# Side-chain replacements in a nanobody designed against a DoxX family protein

The target was a DoxX family protein: MALGSSLLRTVGRMATAPIFIIGGYGALTKPGGRVQMAAPTLEKIREYVPVLPDDDELLVRINGGIQLAAGTTLLLGIKPRLSALALAGSLIPTTLAGHAFWEDEEPEASAQKMQFAKNLAALGGLLVIVGTEDTRHAIAKAADKAARKAEKRGFREGKDAVREAQRS

The starting nanobody, numbered sequentially along the chain: QVQLVESGGGLVQAGGSLRLSCGASGTDFSVESMGWYRQASGKQRELVASIFDDGITNYADSVKGRFTISRDNAKNTVYLQMNSLKPEDTAVYYCKAFISSFLYFGTYWGQGTQVTVSS

Predicted structure:
Amino acid sequence: MALGSSLLRTVGRMATAPIFIIGGYGALTKPGGRVQMAAPTLEKIREYVPVLPDDDELLVRINGGIQLAAGTTLLLGIKPRLSALALAGSLIPTTLAGHAFWEDEEPEASAQKMQFAKNLAALGGLLVIVGTEDTRHAIAKAADKAARKAEKRGFREGKDAVREAQRS
Amino acid sequence: QVQLVESGGGLVQAGGSLRLSCGASGTDFSVESMGWYRQASGKQRELVASIFDDGITNYADSVKGRFTISRDNAKNTVYLQMNSLKPEDTAVYYCKAFISSFLYFGTYWGQGTQVTVSS
């Protein structure tokens, strides 16, 4: 990755990754209250994906592990599109597990809405990363294809030039 | 596990006072807000008072001027000072906490403590 031309993308990934690393580490090593809060959401998910184990603590730890691992790879710039997709996939159920604000009355709902909005902002940042890296990936493939065509054309033109030179 | 433990309930004569406490344990998460709800027999649970970590408080109209909510952030404990109690304050009082840590958040409830105000 060219550092000078991509400084903003690098800074953006570096700014986005820490919350997943810290939050993921906590969920992996100290699942605690996260298990209590996730249980109803995990029960609903198992209705649609019954192969998931009936072990809420394990699922919270796995989710934390994904966040820690993909947050770290995102920070380091290793497969940033895949990292951001994994984080987005993990963040959605994490946020739904904490969905208390639509069941509460003001004024308590305000704090819950704020946390939900912060998670949505984090999700938005991940999606922008995916979109930007998709565009760069597509441009790189098009450039490689164009370079191969130019090389093939130059080879053909060189053969034609040699053939013409041999006529004299 | 996160646990909310209420204490301080009991039987009191009208005009009397009680002080409820609720401690949050089993977490090193930030306790964003804590509050008290009550549910009288046969009625829906209603907000009594809440307090945010920055000290902003909210009260139901029926308890303003009589009840005072406060918190000790170092102990993750919320208190409800209930003065000038009336028989209609009779209910089970539940502690509620909103707790967050980075991307993870949720609402937790205590088991409840009975407050009975005799006339």
């Amino acid at each position: 990755m060219a550092l000078g031309s991509s400084l903003l993308r690098t800074v953006g990934r570096m700014a986005t990754a820490p919350i997943f690393i810290i939050g993921g580490y906590g969920a992996l090593t100290k699942p605690g209250g996260r298990v209590q809060m996730a249980a109803p959401t995990l029960e609903k998910i198992r209705e649609y994906v019954p192969v998931l184990p009936d072990d809420d603590e394990l699922l919270v730890r796995i989710n934390g592990g994904i966040q820690l691992a993909a947050g770290t790879t995102l920070l380091l710039g290793i497969k940033p599109r895949l990292s951001a997709l994994a984080l987005a996939g993990s963040l959605i159920p994490t946020t739904l597990a904490g969905h208390a604000f639509w069941e509460d009355e003001e004024p308590e709902a305000s704090a819950q809405k704020m946390q939900f909005a912060k998670n949505l902002a984090a999700l938005g940042g991940l999606l922008v990363i995916v979109g930007t890296e998709d565009t760069r990936h597509a441009i790189a493939k098009a450039a490689d294809k164009a370079a191969r065509k130019a090389e093939k054309r130059g080879f053909r033109e060189g053969k034609d030039a040699v053939r013409e030179a041999q006529r004299s | 596990q996160v646990q909310l433990v209420e204490s301080g309930g009991g039987l009191v004569q009208a005009g009397g006072s009680l002080r409820l406490s609720c401690g949050a344990s089993g977490t090193d998460f930030s306790v964003e807000s804590m509050g008290w709800y009550r549910q009288a027999s046969g009625k829906q649970r209603e907000l009594v008072a809440s307090i945010f970590d920055d000290g902003i408080t909210n009260y139901a109209d029926s308890v303003k001027g009589r009840f005072t909510i406060s918190r000790d952030n170092a102990k993750n404990t919320v208190y409800l000072q209930m003065n000038s109690l009336k028989p209609e304050d009779t209910a089970v009082y539940y502690c509620k906490a909103f707790i967050s840590s980075f991307l993870y958040f949720g609402t937790y409830w205590g088991q409840g403590t009975q407050v009975t105000v005799s006339s």

Every structure and every statement about binding below came from computation, not from experiment.

## Trial 1: Y104L+Y108F

Both replacements were in the binder's CDR3 loop. Y104 lay against target G23, A27, R34, Q67 and T94 and hydrogen-bonded to N63 and Q67. Binder Y108 contacted target G33, Q36 and M37, with a hydrogen bond to the G33 backbone. The calculation disfavored the pair, leaving the starting design as the running best. L104 reached only target R34, M37 and T94, while F108 kept Q36 and M37. Losing both tyrosines' hydrogen bonds probably mattered, although the replacements were not separated.

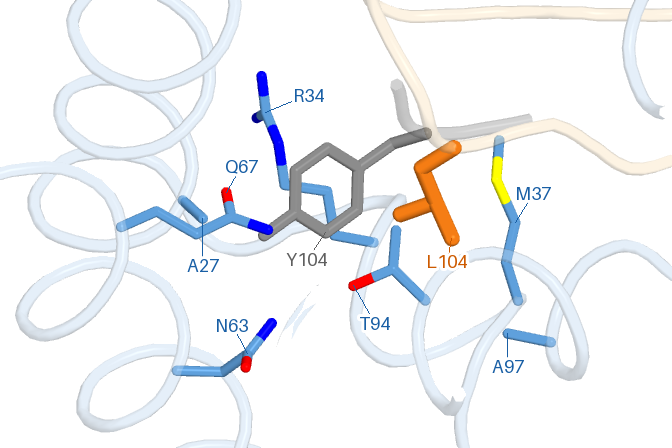
Y104L near target R34, N63, Q67 and T94, with the old side chain gray, the new one orange and target residues blue. Here and below, any dashes link polar atoms that lie close in one sampled model; a bond that most other predictions lack is treated as absent in the text.

## Trial 2: F105W+T107S

In CDR3, F105 rested on target T95, G98, Q115 and F116, and T107 hydrogen-bonded to target Q112. Predicted affinity was essentially unchanged, and the pair was not kept. W105 retained the phenylalanine's partners and added target Q112 and a hydrogen bond to the H99 backbone, while S107 preserved the Q112 bond. The site apparently accepted a larger ring, but losses nearby, including the bond from binder Y104 to target N63, may have offset any gain.

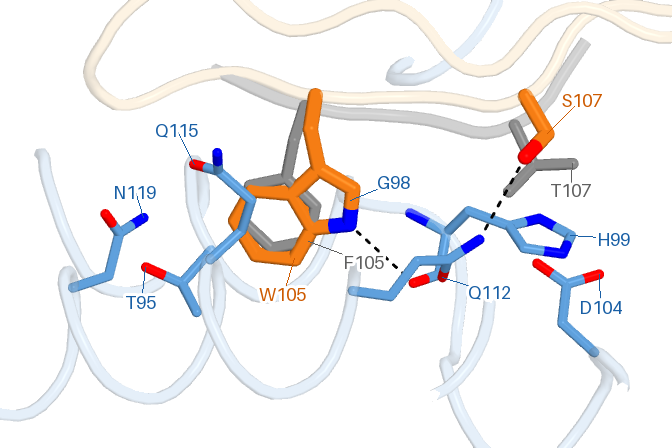
F105W+T107S beside target T95, G98, H99, Q112 and Q115.

## Trial 3: F105H

Histidine replaced the binder's phenyl ring among target T95, G98, Q115 and F116. This was expected to reduce affinity sharply and was discarded. The complex could not be modelled reliably, so no new contacts could be assigned. A smaller, more polar ring probably suited this partly hydrophobic site poorly.

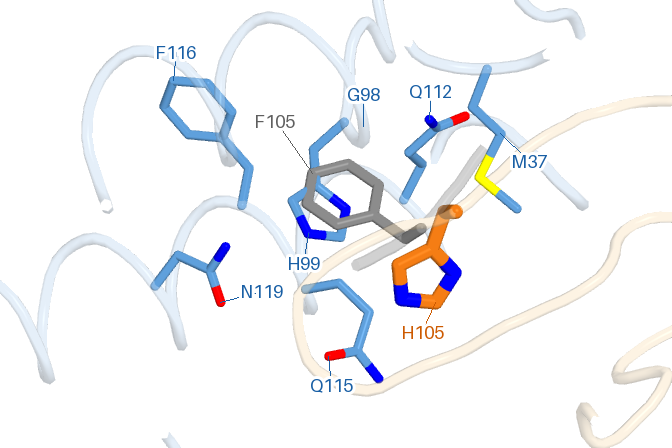
F105H with target G98, H99, Q115 and F116.

## Trial 4: F29L+Y108D

F29, in the binder's CDR1, leaned on target R34, while Y108 covered target G33, Q36 and M37. The calculation strongly disfavored the variant, and the running best stood. No dependable binding arrangement emerged. A carboxylate beside the target's nonpolar M37 may have been costly, but loss of the CDR1 ring could also have contributed.

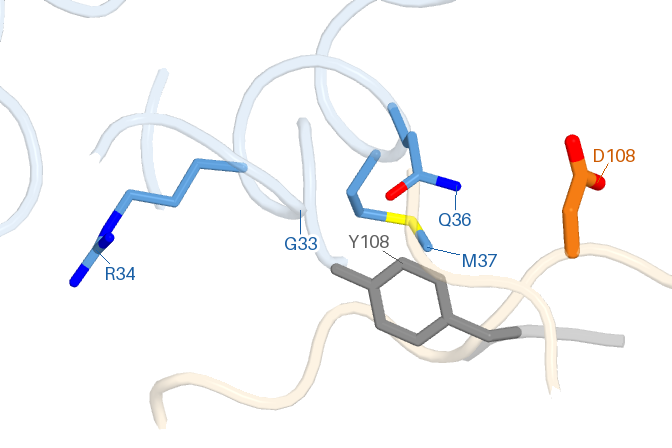
Y108D, laid onto the earlier design's pose, beside target G33, R34, Q36 and M37.

## Trial 5: F29I+F52Y

Binder F29 contacted target R34, and F52 in CDR2 only grazed target P107, E108 and A111. Together the replacements were expected to reduce affinity, and neither was retained. Y52 settled against target P107 and hydrogen-bonded to its backbone, but I29 had no persistent partner. Binder N58 also lost target P107, and F102 lost its backbone bond to target Q115. These losses plausibly outweighed the new bond.

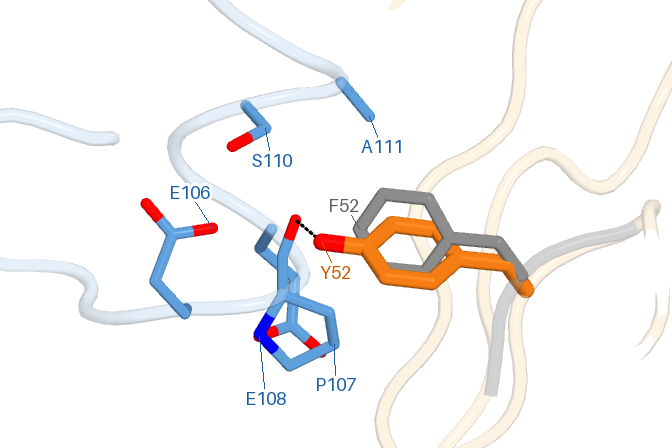
F52Y near target P107, E108 and A111.

## Trial 6: S50T

The binder's CDR2 residue S50 sat against target E108. Threonine was neutral in the calculation and was not adopted. T50 made only marginal contact with that glutamate, suggesting that the added methyl group found nothing useful to cover.

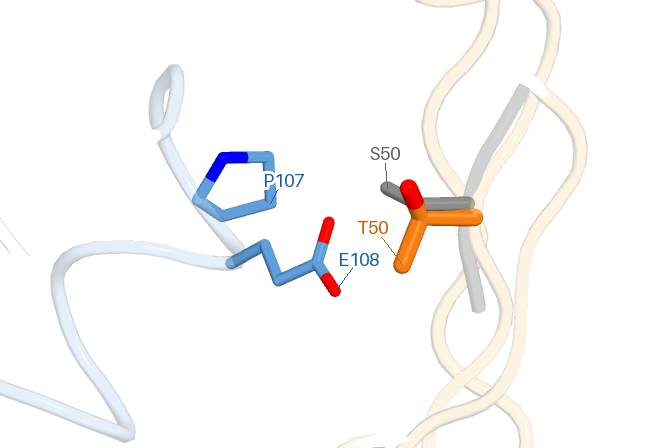
S50T beside target P107 and E108.

## Trial 7: S33W+Y108F

S33 in CDR1 had no lasting contact with the target, whereas binder Y108 touched target G33, Q36 and M37 and hydrogen-bonded to the G33 backbone. The pair was expected to enhance affinity and became the running best. W33 reached target E108, and F108 kept the tyrosine's packing without its hydrogen bond. Binder D28 also gained a salt bridge to target R34, and L47 met target P107. The large indole may have filled a gap that serine could not span, though its contribution was not isolated.

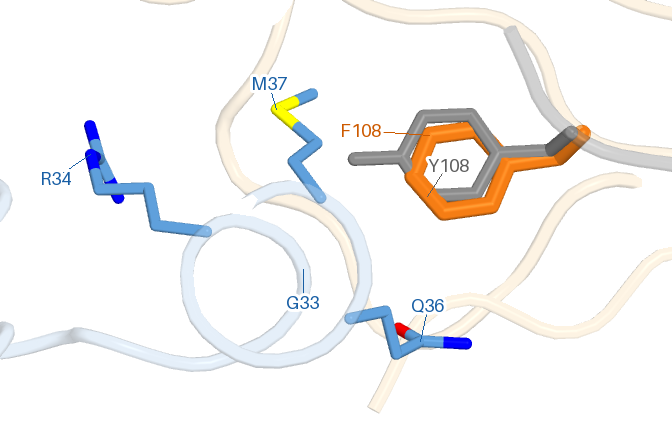
Y108F with target G33, R34, Q36 and M37.

## Trial 8: W33E+Y104Q

Binder W33 rested on target E108, while Y104 lay among target G23, A27, R34 and T94, bonded to N63 and Q67. The variant was disfavored relative to the running best and dropped. E33 instead contacted target A111 and bonded to its backbone, and Q104 engaged only target R34. Glutamine probably could not replace the ring's broad packing. Repulsion between binder E33 and target E108, which lost its salt bridge to binder K96, may have added to the cost.

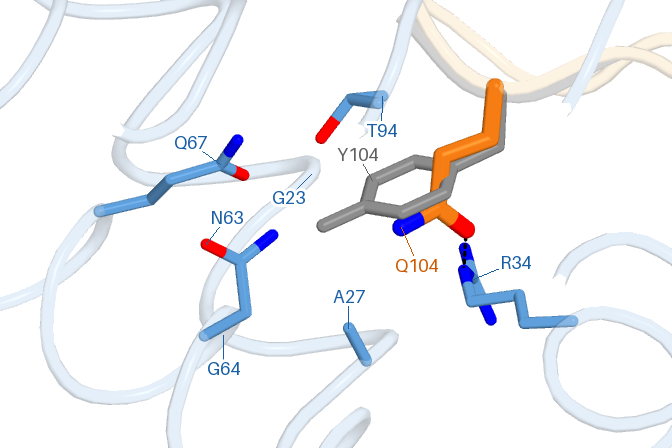
Y104Q among target A27, R34, N63, Q67 and T94.

## Trial 9: F105Y

In the running best, F105 touched target G98, Q115 and F116. Adding a hydroxyl left predicted affinity about level, so phenylalanine stayed. Y105 hydrogen-bonded to the backbone of target T95 and kept G98 and Q115, but lost F116. This appeared to be an even trade of nonpolar contact for a polar bond.

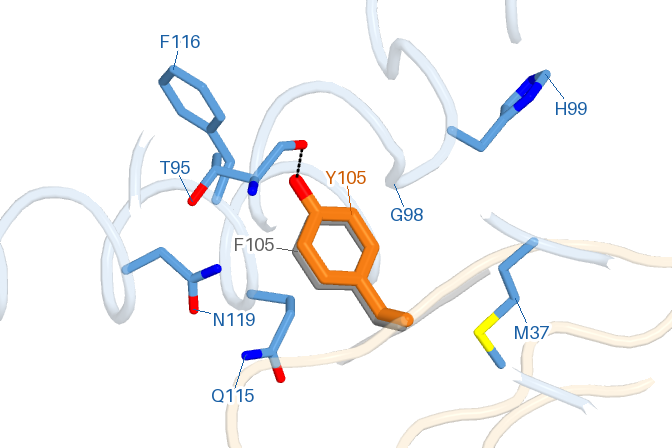
F105Y near target T95, G98, Q115 and F116.

## Trial 10: F98M+Y104V

F98 in CDR3 covered target A111 and Q112, and Y104 held its site between target R34 and T94, bonded to N63 and Q67. A large reduction in affinity was expected, and the pair was rejected. M98 kept both partners and added target E108, whereas V104 touched only target R34 and M37. The short, branched valine, unable to reach the tyrosine's polar partners, was the likelier cause, although it was not tested alone.

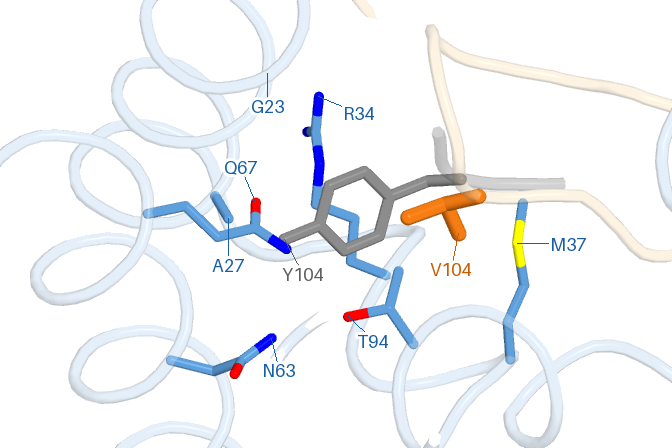
Y104V with target R34, M37, N63, Q67 and T94.

## Trial 11: F105N

A small amide replaced the binder ring that lay on target G98, Q115 and F116. The calculation heavily disfavored it, and the running best was unchanged. N105 contacted only target H99, and binder W33 and L47 lost their contacts with target E108 and P107. Together with the histidine result, this suggested that position 105 needed a large, mostly nonpolar surface.

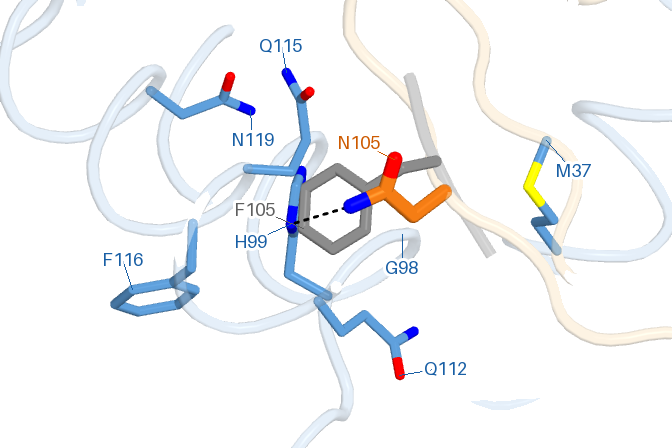
F105N beside target G98, H99, Q115 and F116.

## Trial 12: F29Y+L103R

Binder F29 touched target R34 and M37. L103 in CDR3 lay on the target's hydrophobic I19, F20 and L91, with its backbone bonded to N119. The calculation showed no clear preference, and the pair was set aside. Y29 bonded to the backbone of target G33. R103 lost target F20 and L91 but kept I19 and the backbone bond, adding hydrogen bonds to N119 and the K118 backbone. Arginine's aliphatic stem and polar tip may have made up for the lost packing.

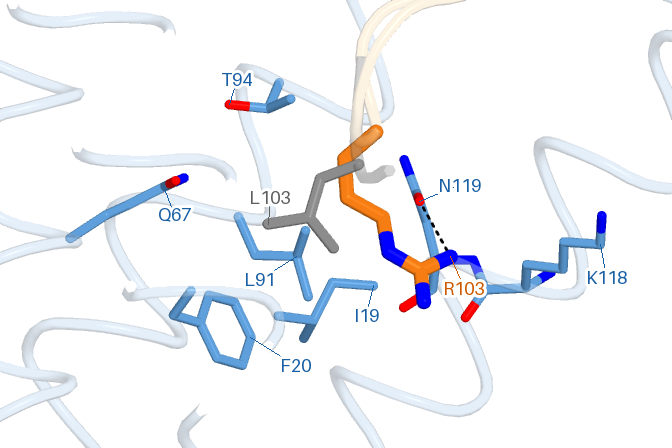
L103R near target I19, F20, L91, K118 and N119.

## Trial 13: F108N

Binder F108 spanned target G33, Q36 and M37. Asparagine was expected to leave affinity much the same and was not carried forward. N108 merely brushed target Q36, while binder W33 and Y37 gained hydrogen bonds to the target's E108 backbone and D104, respectively. Either the ring had contributed little or these gains balanced its removal.

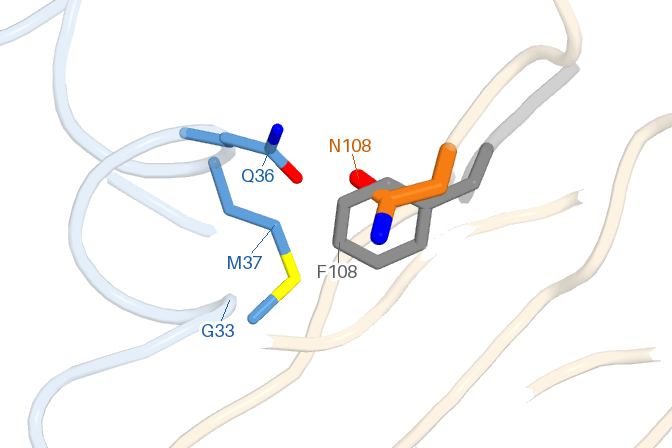
F108N with target G33, Q36 and M37.

## Trial 14: W33M+F52L

Binder W33 lay against target E108, and F52 only skimmed target A111. Computed affinity hardly moved, so the running best remained. M33 still contacted target E108, while L52 had no stable contact. Methionine's long side chain apparently stood in for the indole, and position 52 had little contact to lose.

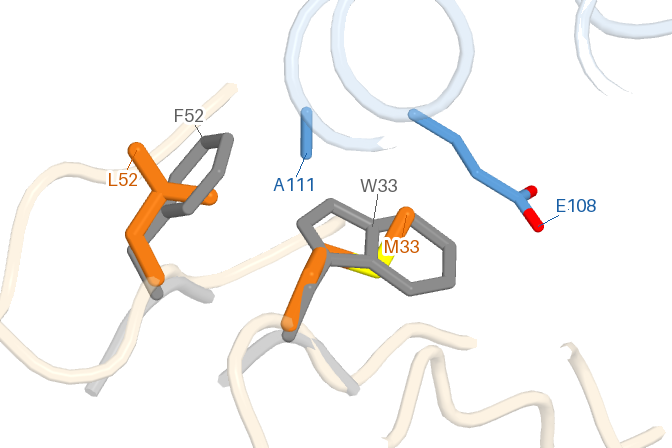
W33M+F52L beside target E108 and A111.

## Trial 15: D28E+F98S

D28 in CDR1 formed a salt bridge with target R34, and binder F98 rested on target A111 and Q112. The pair was neither favored nor disfavored and was not kept. E28 lost the salt bridge and only approached target K30, while S98 made faint contact with target E108, A111 and Q112. Neither original interaction seemed essential, although new packing of binder S100 on target Q115 may have compensated.

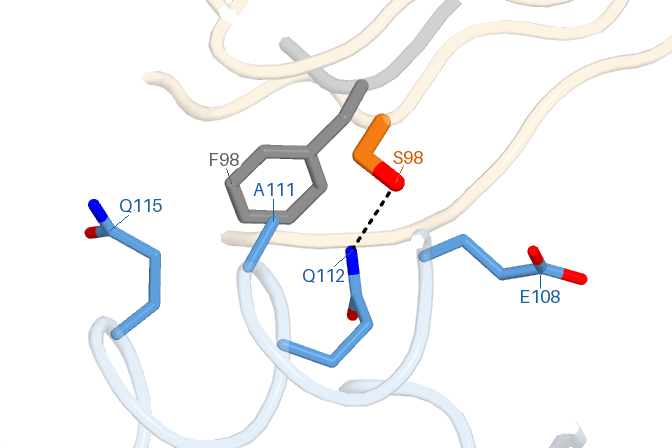
F98S near target E108, A111, Q112 and Q115.

## Trial 16: S100T+S101A

These adjacent CDR3 serines made only glancing contact, S100 with target Q115 and S101 with target R34. The calculation favored the pair, which joined the running best. T100 now packed against Q115 and A101 against R34. Binder W33 and S50 also gained hydrogen bonds to target E108, while F29 lost target R34 and M37. Small, less polar side chains probably fitted better against the methylene groups of glutamine and arginine, but neither replacement could be credited alone.

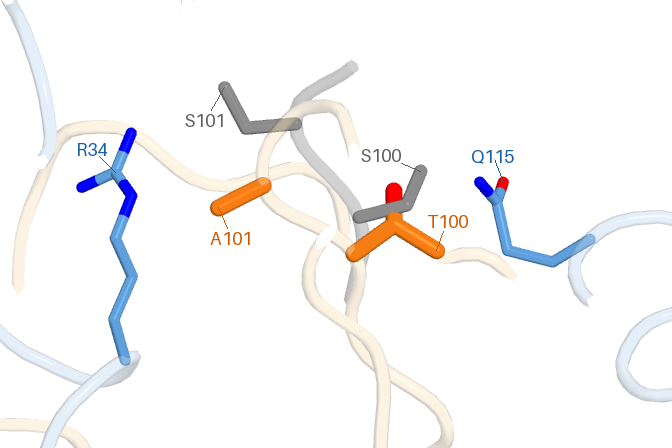
S100T+S101A with target R34 and Q115.

## Trial 17: F102M+F105L

F102 in CDR3 contacted target I22 and G23, with a backbone bond to Q115, and binder F105 lay on target G98, Q115 and F116. The replacements were expected to reduce affinity and were discarded. M102 kept its packing and added target I19 but lost the bond, while L105 touched only target H99. The resemblance to the contacts of N105 suggested that hydrophobicity without a broad ring was insufficient there, though F102M may have shared the cost.

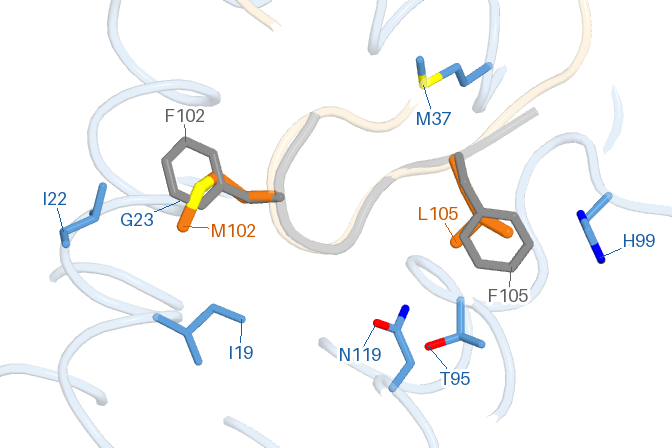
F102M+F105L among target I19, I22, G23, T95 and H99.

## Trial 18: T107S

In the running best, T107 made only slight contact with target H99, D104 and Q112. Serine was expected to enhance affinity and was adopted. S107 hydrogen-bonded to target E108 and Q112, perhaps because removing the methyl group let the hydroxyl approach them. The same replacement had been neutral alongside F105W in trial 2, so its benefit seemed to depend on the surrounding residues.

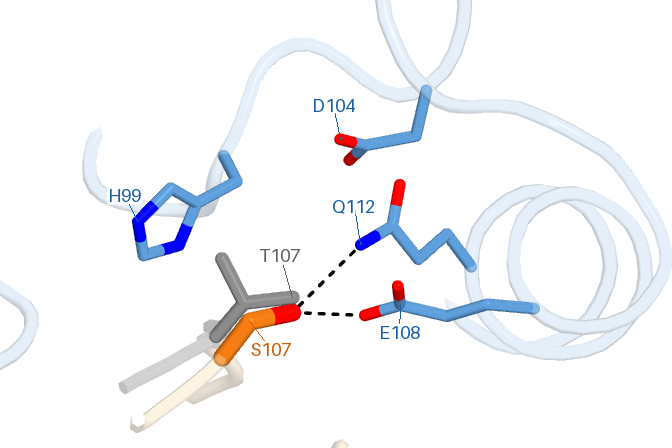
T107S beside target H99, D104, E108 and Q112.

## The final design and what the predictions favor

The overall best design carried S33W+S100T+S101A+T107S+Y108F. It was strongly favored over the start by the calculation, and its interface was modelled with confidence.

Its sequence was: QVQLVESGGGLVQAGGSLRLSCGASGTDFSVEWMGWYRQASGKQRELVASIFDDGITNYADSVKGRFTISRDNAKNTVYLQMNSLKPEDTAVYYCKAFITAFLYFGSFWGQGTQVTVSS

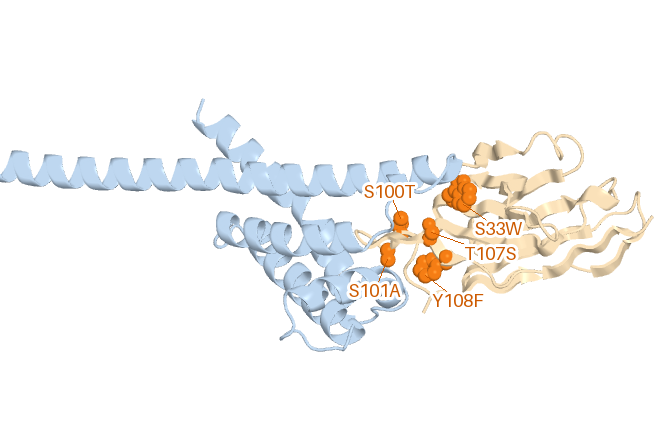
The whole final complex, with the target pale blue, the binder pale orange and side chains that differ from the start as orange spheres.

CDR3 carried most of the modelled interface. The clearest preference was for a large aromatic residue at binder position 105, against target T95, G98, Q115 and F116. Phenylalanine and tyrosine were comparable, as was tryptophan in a paired trial. Binder Y104, lying on target R34 and T94 and bonded to N63, also appeared important, since every variant lacking it was disfavored, though each carried a second replacement. Beside it, F102 and L103 covered the hydrophobic target patch of I19, F20, I22 and L91 and made backbone bonds to Q115 and N119.

Around this core, the predictions favored threonine and alanine together at binder positions 100 and 101, serine at 107 in that setting, and designs with a large hydrophobic residue at 33 reaching target E108. Binder K96 paired with target D104 and E108 but was never varied. Binder positions 28, 29, 50, 52, 98, 103 and 108 tolerated at least some change. The predictions argued against histidine or asparagine at 105 and, on the evidence of paired replacements, against leucine at 105, aspartate at 108 and smaller nonaromatic residues at 104.